Side-chain replacements in a minibinder for an acyl carrier protein

The target, an acyl carrier protein from Actinomycetes: MTSPHTVEHTVLTVLSQILATTADDLRANPVLANYEWDSYSSLEALAQLESDLGIRFDLRAFNAASTVDDVIALAA

The starting design, a 69-residue minibinder: SEIEEEIKELIKELTDLILTPESKDAIAPEFSYLYPEVKKLADELGDKEEYKRIEKLLDVAKRIYDELN

Modelled complex:
């Protein structure tokens, strides 16, 4: 029951909090490597998104995400 | 704080273990060491909210570990 806009909003909210930036910045600069994206922050993001969206991620696929759009696609 | 940084480093190690395991058996000793160590350090922080946050991360890592072959 999760719309594409709700998934995008949730991902942007979670990632902006974890990476200490804004949703607008992530939209403009979506390459995760430009931020503090590492093993710790990716686990943090995975855990929060699983809780918020009620889904399960494959950790390997999640950690391999290159962009915000990749994360959104995994959550759809 | 120095404890918070150590927790972060140990969680990184824990996550790296479960990202690329050849098998569950190959990483079991290190996982069995790291998991309780993170929990112990999180308790030593004395910050109830931060402990809960770290415990959630550990729960996810444990679930992923338990599901390995």
């Amino acid at each position: 029951m999760t719309s594409p806009h709700t998934v995008e909003h949730t991902v942007l909210t979670v990632l902006s909090q974890i990476l200490a930036t804004t949703a607008d910045d992530l939209r403009a600069n979506p390459v995760l490597a430009n931020y503090e994206w590492d093993s710790y922050s990716s686990l943090e993001a995975l855990a929060q998104l699983e809780s918020d969206l009620g889904i399960r991620f494959d950790l390997r696929a999640f950690n391999a995400a290159s962009t915000v759009d990749d994360v959104i696609a995994l959550a759809a | 704080s120095e404890i918070e940084e150590e927790i972060k480093e140990l969680i990184k190690e824990l996550t790296d273990l479960i990202l690329t395991p050849e098998s569950k058996d190959a990483i079991a000793p290190e996982f069995s060491y790291l998991y309780p160590e993170v929990k112990k350090l999180a308790d030593e922080l004395g910050d109830k909210e931060e402990y809960k946050r770290i415990e959630k991360l550990l729960d996810v890592a444990k679930r992923i570990y338990d599901e390995l072959n």

The binder's first and third helices lie across a largely helical patch of the target. Target Y40, L43, A47 and L59 offer nonpolar surface, while target D38, S39, E44, E50 and R56 offer charges and hydrogen bonds. Residues below belong to the binder unless assigned to the target. All structures and binding effects come from computation rather than measurement.

1. Q: Predict the consequence of T15A, K40R and R53K for target engagement. A: Probably little change. In the first helix, A15 keeps threonine's contact with target S39 and adds target L43. Position 40 stays off the interface. In the third helix, K53 loses arginine's hydrogen bond to target Y40 and salt bridge to target E44, a loss that new contacts from L19 may offset. The starting design remains the best so far.

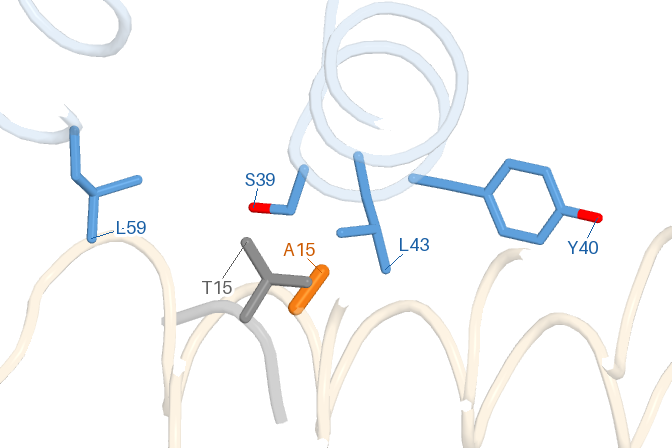
T15A beside target S39, Y40, L43 and L59, with the old side chain gray, the new one orange and target residues blue. Only one of the repeated predictions is pictured each time, with dashes for its possible hydrogen bonds; the text goes by what most predictions agree on, which may be fewer bonds.

2. Q: If the binder carried L19Y, R63M and E67P, would its binding get stronger? A: No, it is predicted to weaken greatly. The mutant cannot be placed reliably, so its contacts are unknown. L19 originally rests against target L59 and N63. Methionine and proline cannot reproduce the salt bridges from R63 to target E50 and from E67 to target R56, and proline may also disturb the helix end.

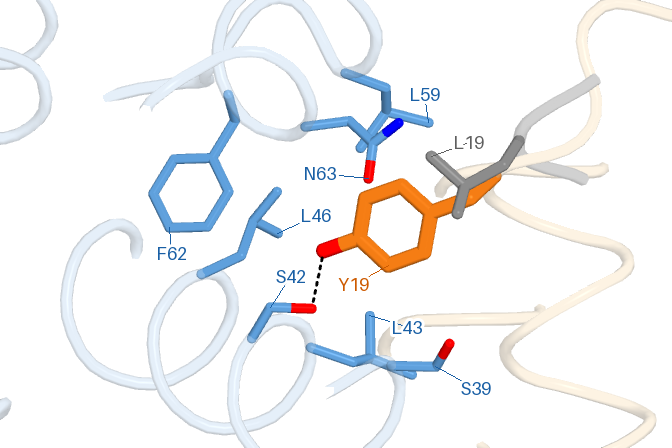
L19Y with target S39, L43, L59 and N63.

3. Q: Which direction does binding move with K8V, L19Y and L57A? A: Sharply downward, by prediction. V8 still meets target Y40, and Y19 retains leucine's partners. However, L57 in the third helix spans target Y40, L43 and E44, whereas alanine reaches only target L43. D16 also loses its hydrogen bond to target S39. Poorer filling of this surface is a plausible cause.

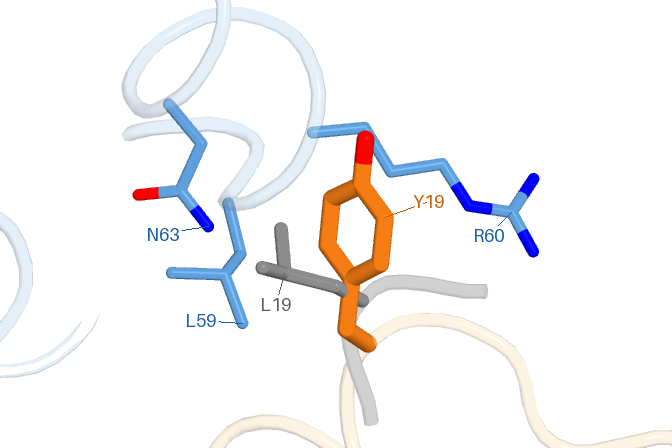
L19Y with target L59, R60 and N63.

4. Q: What do K8W and I18W do to target engagement? A: They probably weaken it greatly. The original first-helix side chains lean on target Y40 and L59, respectively. Two bulky tryptophans may not fit there, but no dependable binding arrangement emerges to show it.

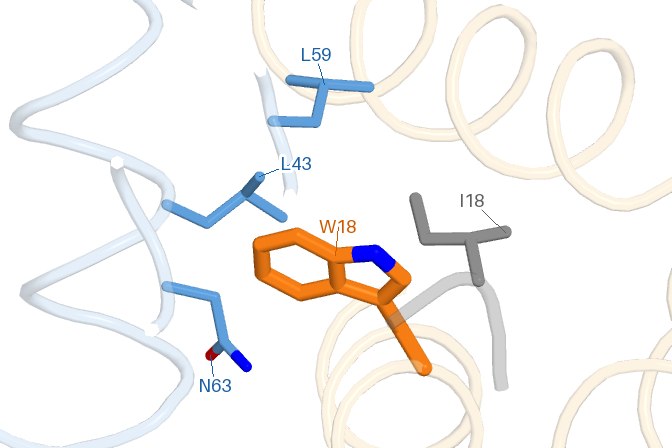
I18W with target L43, L59 and N63.

5. Q: Would T15S and L19F strengthen binding? A: No, predicted binding stays about the same. S15 keeps target S39, adds target L43 and hydrogen-bonds to the backbone of target Y40. F19 trades target L59 for target S39, and K12 loses its salt bridge to target D38. Gains and losses appear to balance, and the starting design stays.

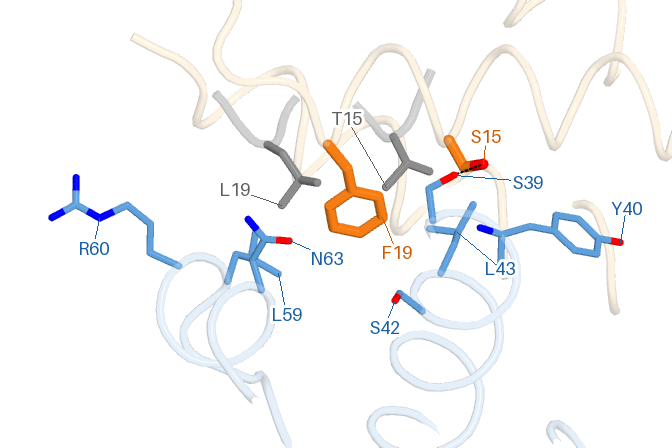
L19F and T15S with target S39, Y40, L43, L59 and N63.

6. Q: Which way does binding move with L57Q and R63Y? A: Far downward in the prediction. Polar Q57 holds target Y40 but releases target L43 and E44. Y63 hydrogen-bonds to target E50 and touches target A47, yet lacks arginine's charge pairing. The first helix also loses its bonds to target D38 and S39. Either replacement could be responsible.

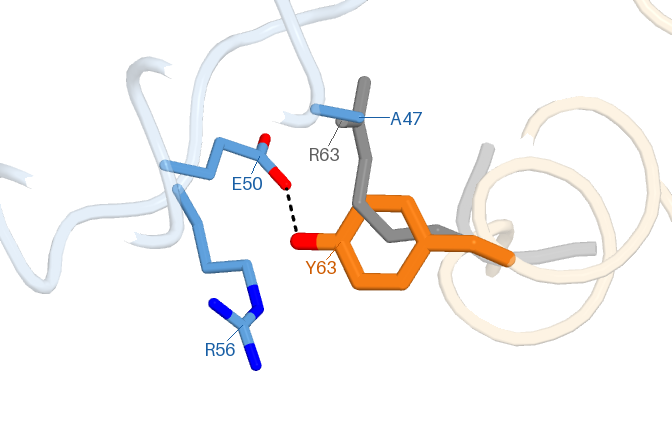
R63Y with target A47, E50 and R56, the old binder laid onto the new pose.

7. Q: Predict the effect of D16E, R53F and R63H on engagement. A: Probably much weaker engagement. The mutant's position on the target is uncertain. E16 lengthens the side chain that bonds to target S39, while phenylalanine and mostly neutral histidine replace the arginines paired with target E44 and E50. Removing both positive charges is likely costly against this acidic surface.

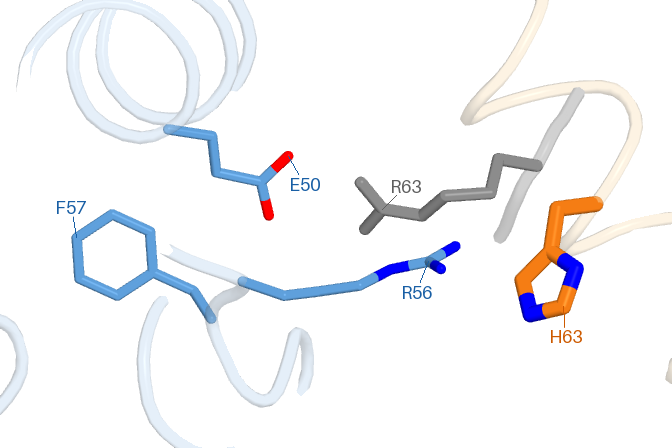
R63H with target E50, R56 and F57.

8. Q: With K8R, K56R and L57M, would binding get stronger? A: Yes, it is predicted to strengthen. R8 keeps the contact with target Y40, and R56 reaches target A47, where lysine has no lasting partner. M57 covers target Y40, L43 and E44 as leucine does, and V60 gains target L43 and L46. Flexible methionine may let the third helix settle more snugly, though the credit cannot be divided. This becomes the best design so far, and all three replacements carry forward.

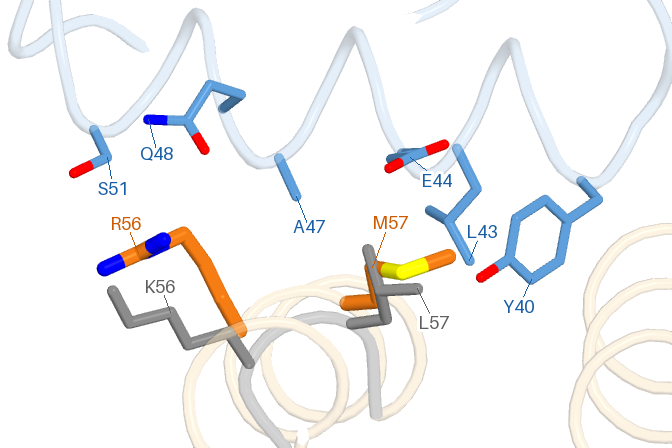
L57M and K56R with target Y40, L43, E44 and A47.

9. Q: Where does binding go with K12H and R56K? A: Downward, by prediction. H12 touches target S39 but gives up lysine's salt bridge to target D38 and contact with target Y40. K56 only grazes target A47, Q48 and S51. Both the lost charge pair and the shorter reach at 56 may contribute.

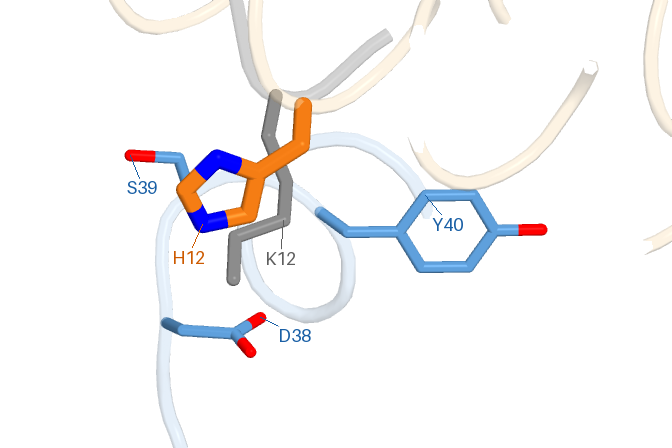
K12H with target D38, S39 and Y40.

10. Q: How do K12R, I18R and R63E affect engagement? A: It probably becomes much weaker, and no trustworthy complex emerges. R12 preserves the charge facing target D38, but R18 puts a charge where isoleucine meets nonpolar target L59. E63 turns an attraction to target E50 into a likely repulsion.

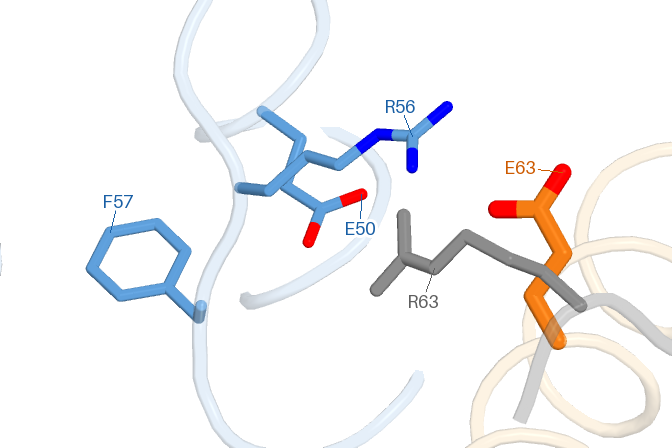
R63E with target E50, R56 and F57, the mutant laid onto the earlier design's pose.

11. Q: Would a binder with L19Q and M57I bind more strongly? A: No, a large weakening is predicted. Q19 leaves target L59, R60 and N63 for target S39, and I18 also loses target L59. I57 retains target L43 and E44 but misses target Y40, perhaps because isoleucine branches near the backbone and lacks methionine's reach.

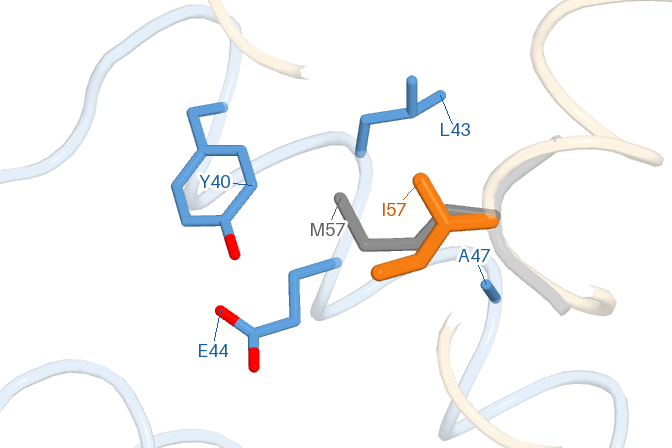
M57I with target Y40, L43, E44 and A47.

12. Q: Which direction does binding take with T20D and R53H? A: Steeply downward, as modelled. T20, in the loop after the first helix, brushes target R60, but D20 forms no lasting contact despite its opposite charge. H53 only skims target Y40 and E44, losing both of arginine's bonds. Since lysine loses them at little cost in mutant 1, positive charge or the accompanying loss of I18 and L19 contacts may matter more.

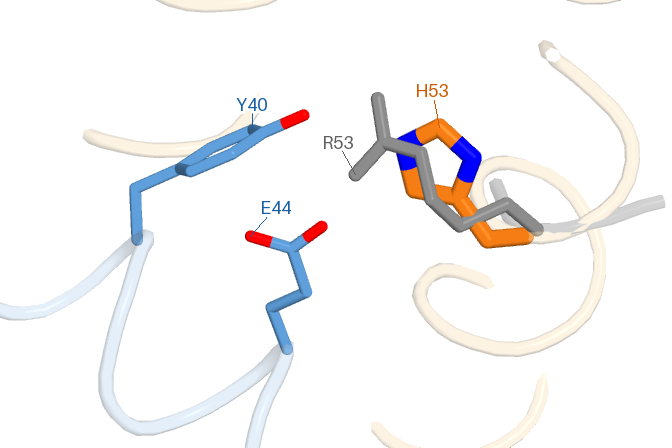
R53H with target Y40 and E44.

13. Q: Predict what R8Y, K12A and L19Y mean for engagement. A: Probably weaker engagement. Y8 still lies against target Y40. Y19 gains a hydrogen bond to target S42 but leaves target R60, and I18 loses target L59. A12 cannot pair with target D38, echoing mutant 9 and suggesting that the lysine helps.

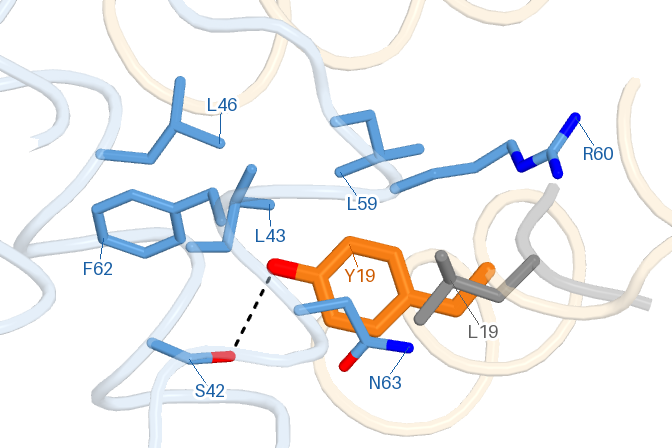
L19Y with target S42, L59, R60 and N63.

14. Q: If the binder carried L19E and E67Q, would binding strengthen? A: No, it is expected to stay about the same. E19 preserves contact with target L59 and N63 and the backbone hydrogen bond to target R60, and adds a hydrogen bond to target N63. Position 19 apparently need not be hydrophobic. Position 67 only brushes target R56 either way. The best design so far is unchanged.

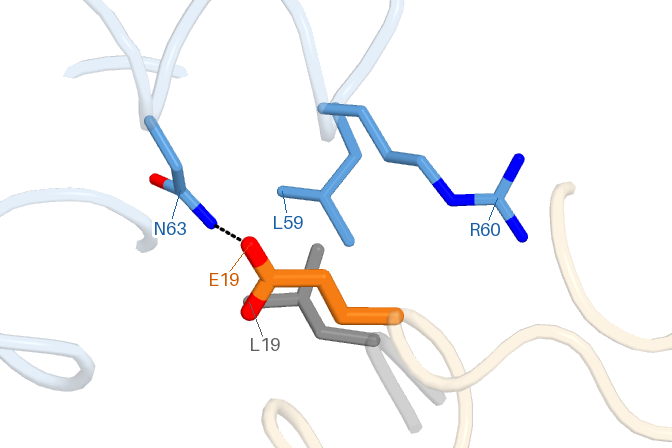
L19E with target L59, R60 and N63.

15. Q: Which way do D16N and M57I move binding? A: Far downward, by prediction. N16 keeps the hydrogen bond to target S39. I57 again misses target Y40, and V60 loses target L43. Two large drops sharing M57I cast suspicion on isoleucine, although the lost charge at 16 could contribute.

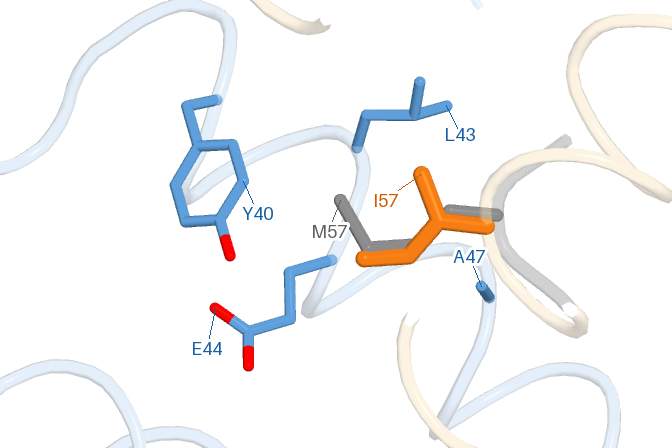
M57I with target Y40, L43, E44 and A47.

16. Q: What is the consequence of V60A and I64N for engagement? A: Probably stronger engagement. In the third helix, valine sits against target L43, L46 and A47, whereas A60 makes only glancing contacts. N64 keeps isoleucine's contact with target L59 and adds a hydrogen bond to that residue's backbone, while I18 gains a backbone hydrogen bond to target R60. The smaller alanine may leave room for these bonds, though neither replacement is tested alone. Both carry forward in the new best design so far.

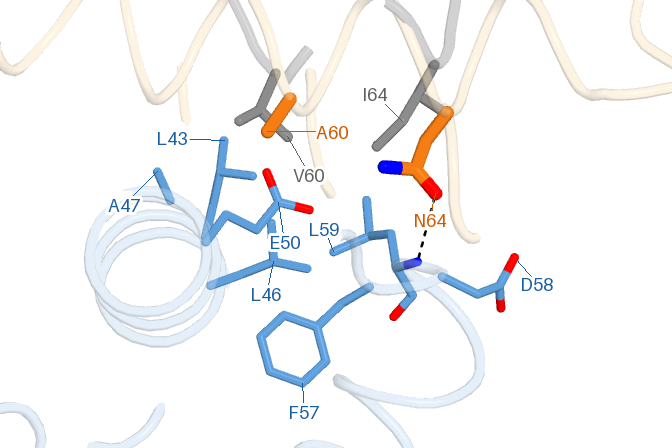
V60A and I64N with target L43, L46, A47 and L59.

17. Q: Would R8K and T15A make binding stronger? A: No, predicted binding is about level. Lysine lies against target Y40 as arginine does, suggesting that either long chain serves. A15 keeps target S39 and exchanges target L59 for target L43. Neither replacement is kept.

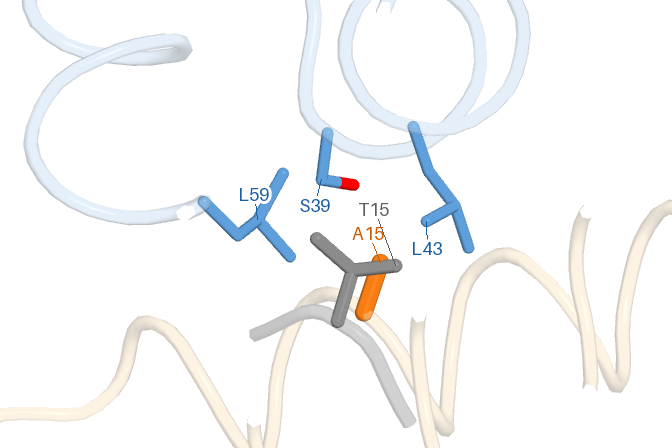
T15A with target S39, L43 and L59.

18. Q: In which direction do L19Y and L68D send binding? A: Sharply downward, as computed. Y19 still meets target L59, R60 and N63, swapping the backbone hydrogen bond to target R60 for a hydrogen bond to target N63. At the binder's tail, D68 loses leucine's faint contact with target R60. These small changes do not explain so large a drop.

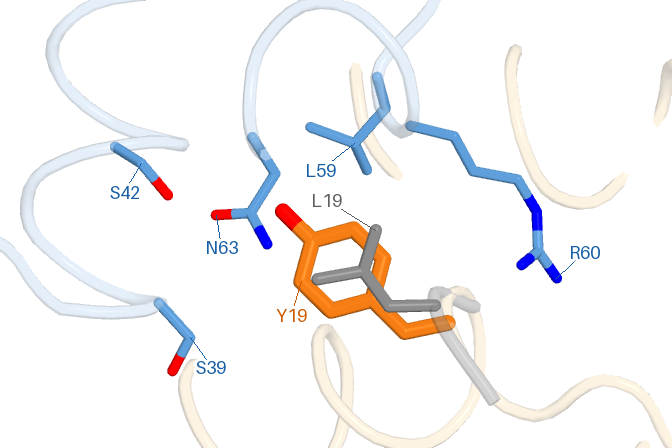
L19Y with target L59, R60 and N63.

19. Q: Predict the consequence of T20S, R53K and N64E for engagement. A: Probably little change. S20 loses the backbone hydrogen bond to target R60. K53 retains the salt bridge to target E44 but not the bond to target Y40. E64 still bonds to the backbone of target L59, which may make its nearness to negatively charged target D58 tolerable. None is kept.

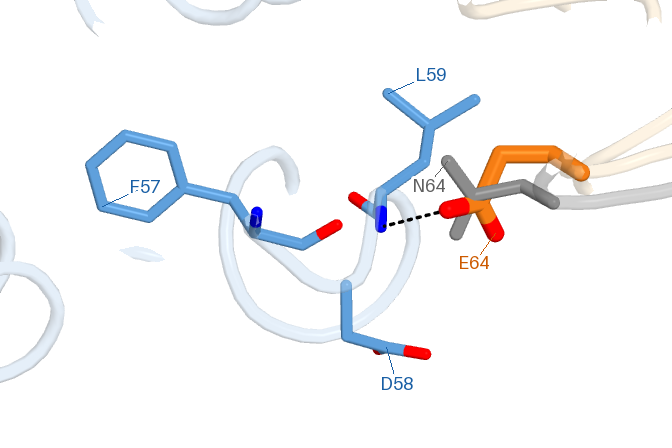
N64E with target F57, D58 and L59.

The best design overall is mutant 16, which carries K8R, K56R, L57M, V60A and I64N and is predicted to bind far better than the start: SEIEEEIRELIKELTDLILTPESKDAIAPEFSYLYPEVKKLADELGDKEEYKRIERMLDAAKRNYDELN

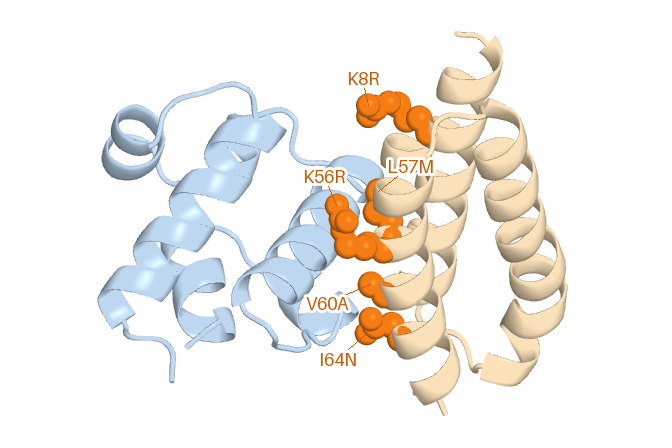
The final complex, with the target pale blue, the binder pale orange and the side chains that differ from the start as orange spheres.

What does this target want? Most replacements come in groups, so single-position preferences are inferences. The predictions favor covering target Y40 with a long arginine or lysine at 8, I11, and methionine or leucine at 57, which also covers target L43. Near target L59 they favor I18 and a small residue at 60 combined with a hydrogen-bonding one at 64. They favor positive side chains facing the target's acids: K12 for target D38, arginine or lysine at 53 for target E44, and R63 for target E50. In the final design, D16 bonds to target S39 and R56 to target Q48.

Position 15 accepts threonine, serine or alanine, and position 19 accepts leucine, phenylalanine or glutamate. The predictions argue against tyrosine or glutamine at 19, alanine, glutamine or isoleucine at 57, tryptophan or arginine at 18, and removing the positive charge at 12, 53 or 63.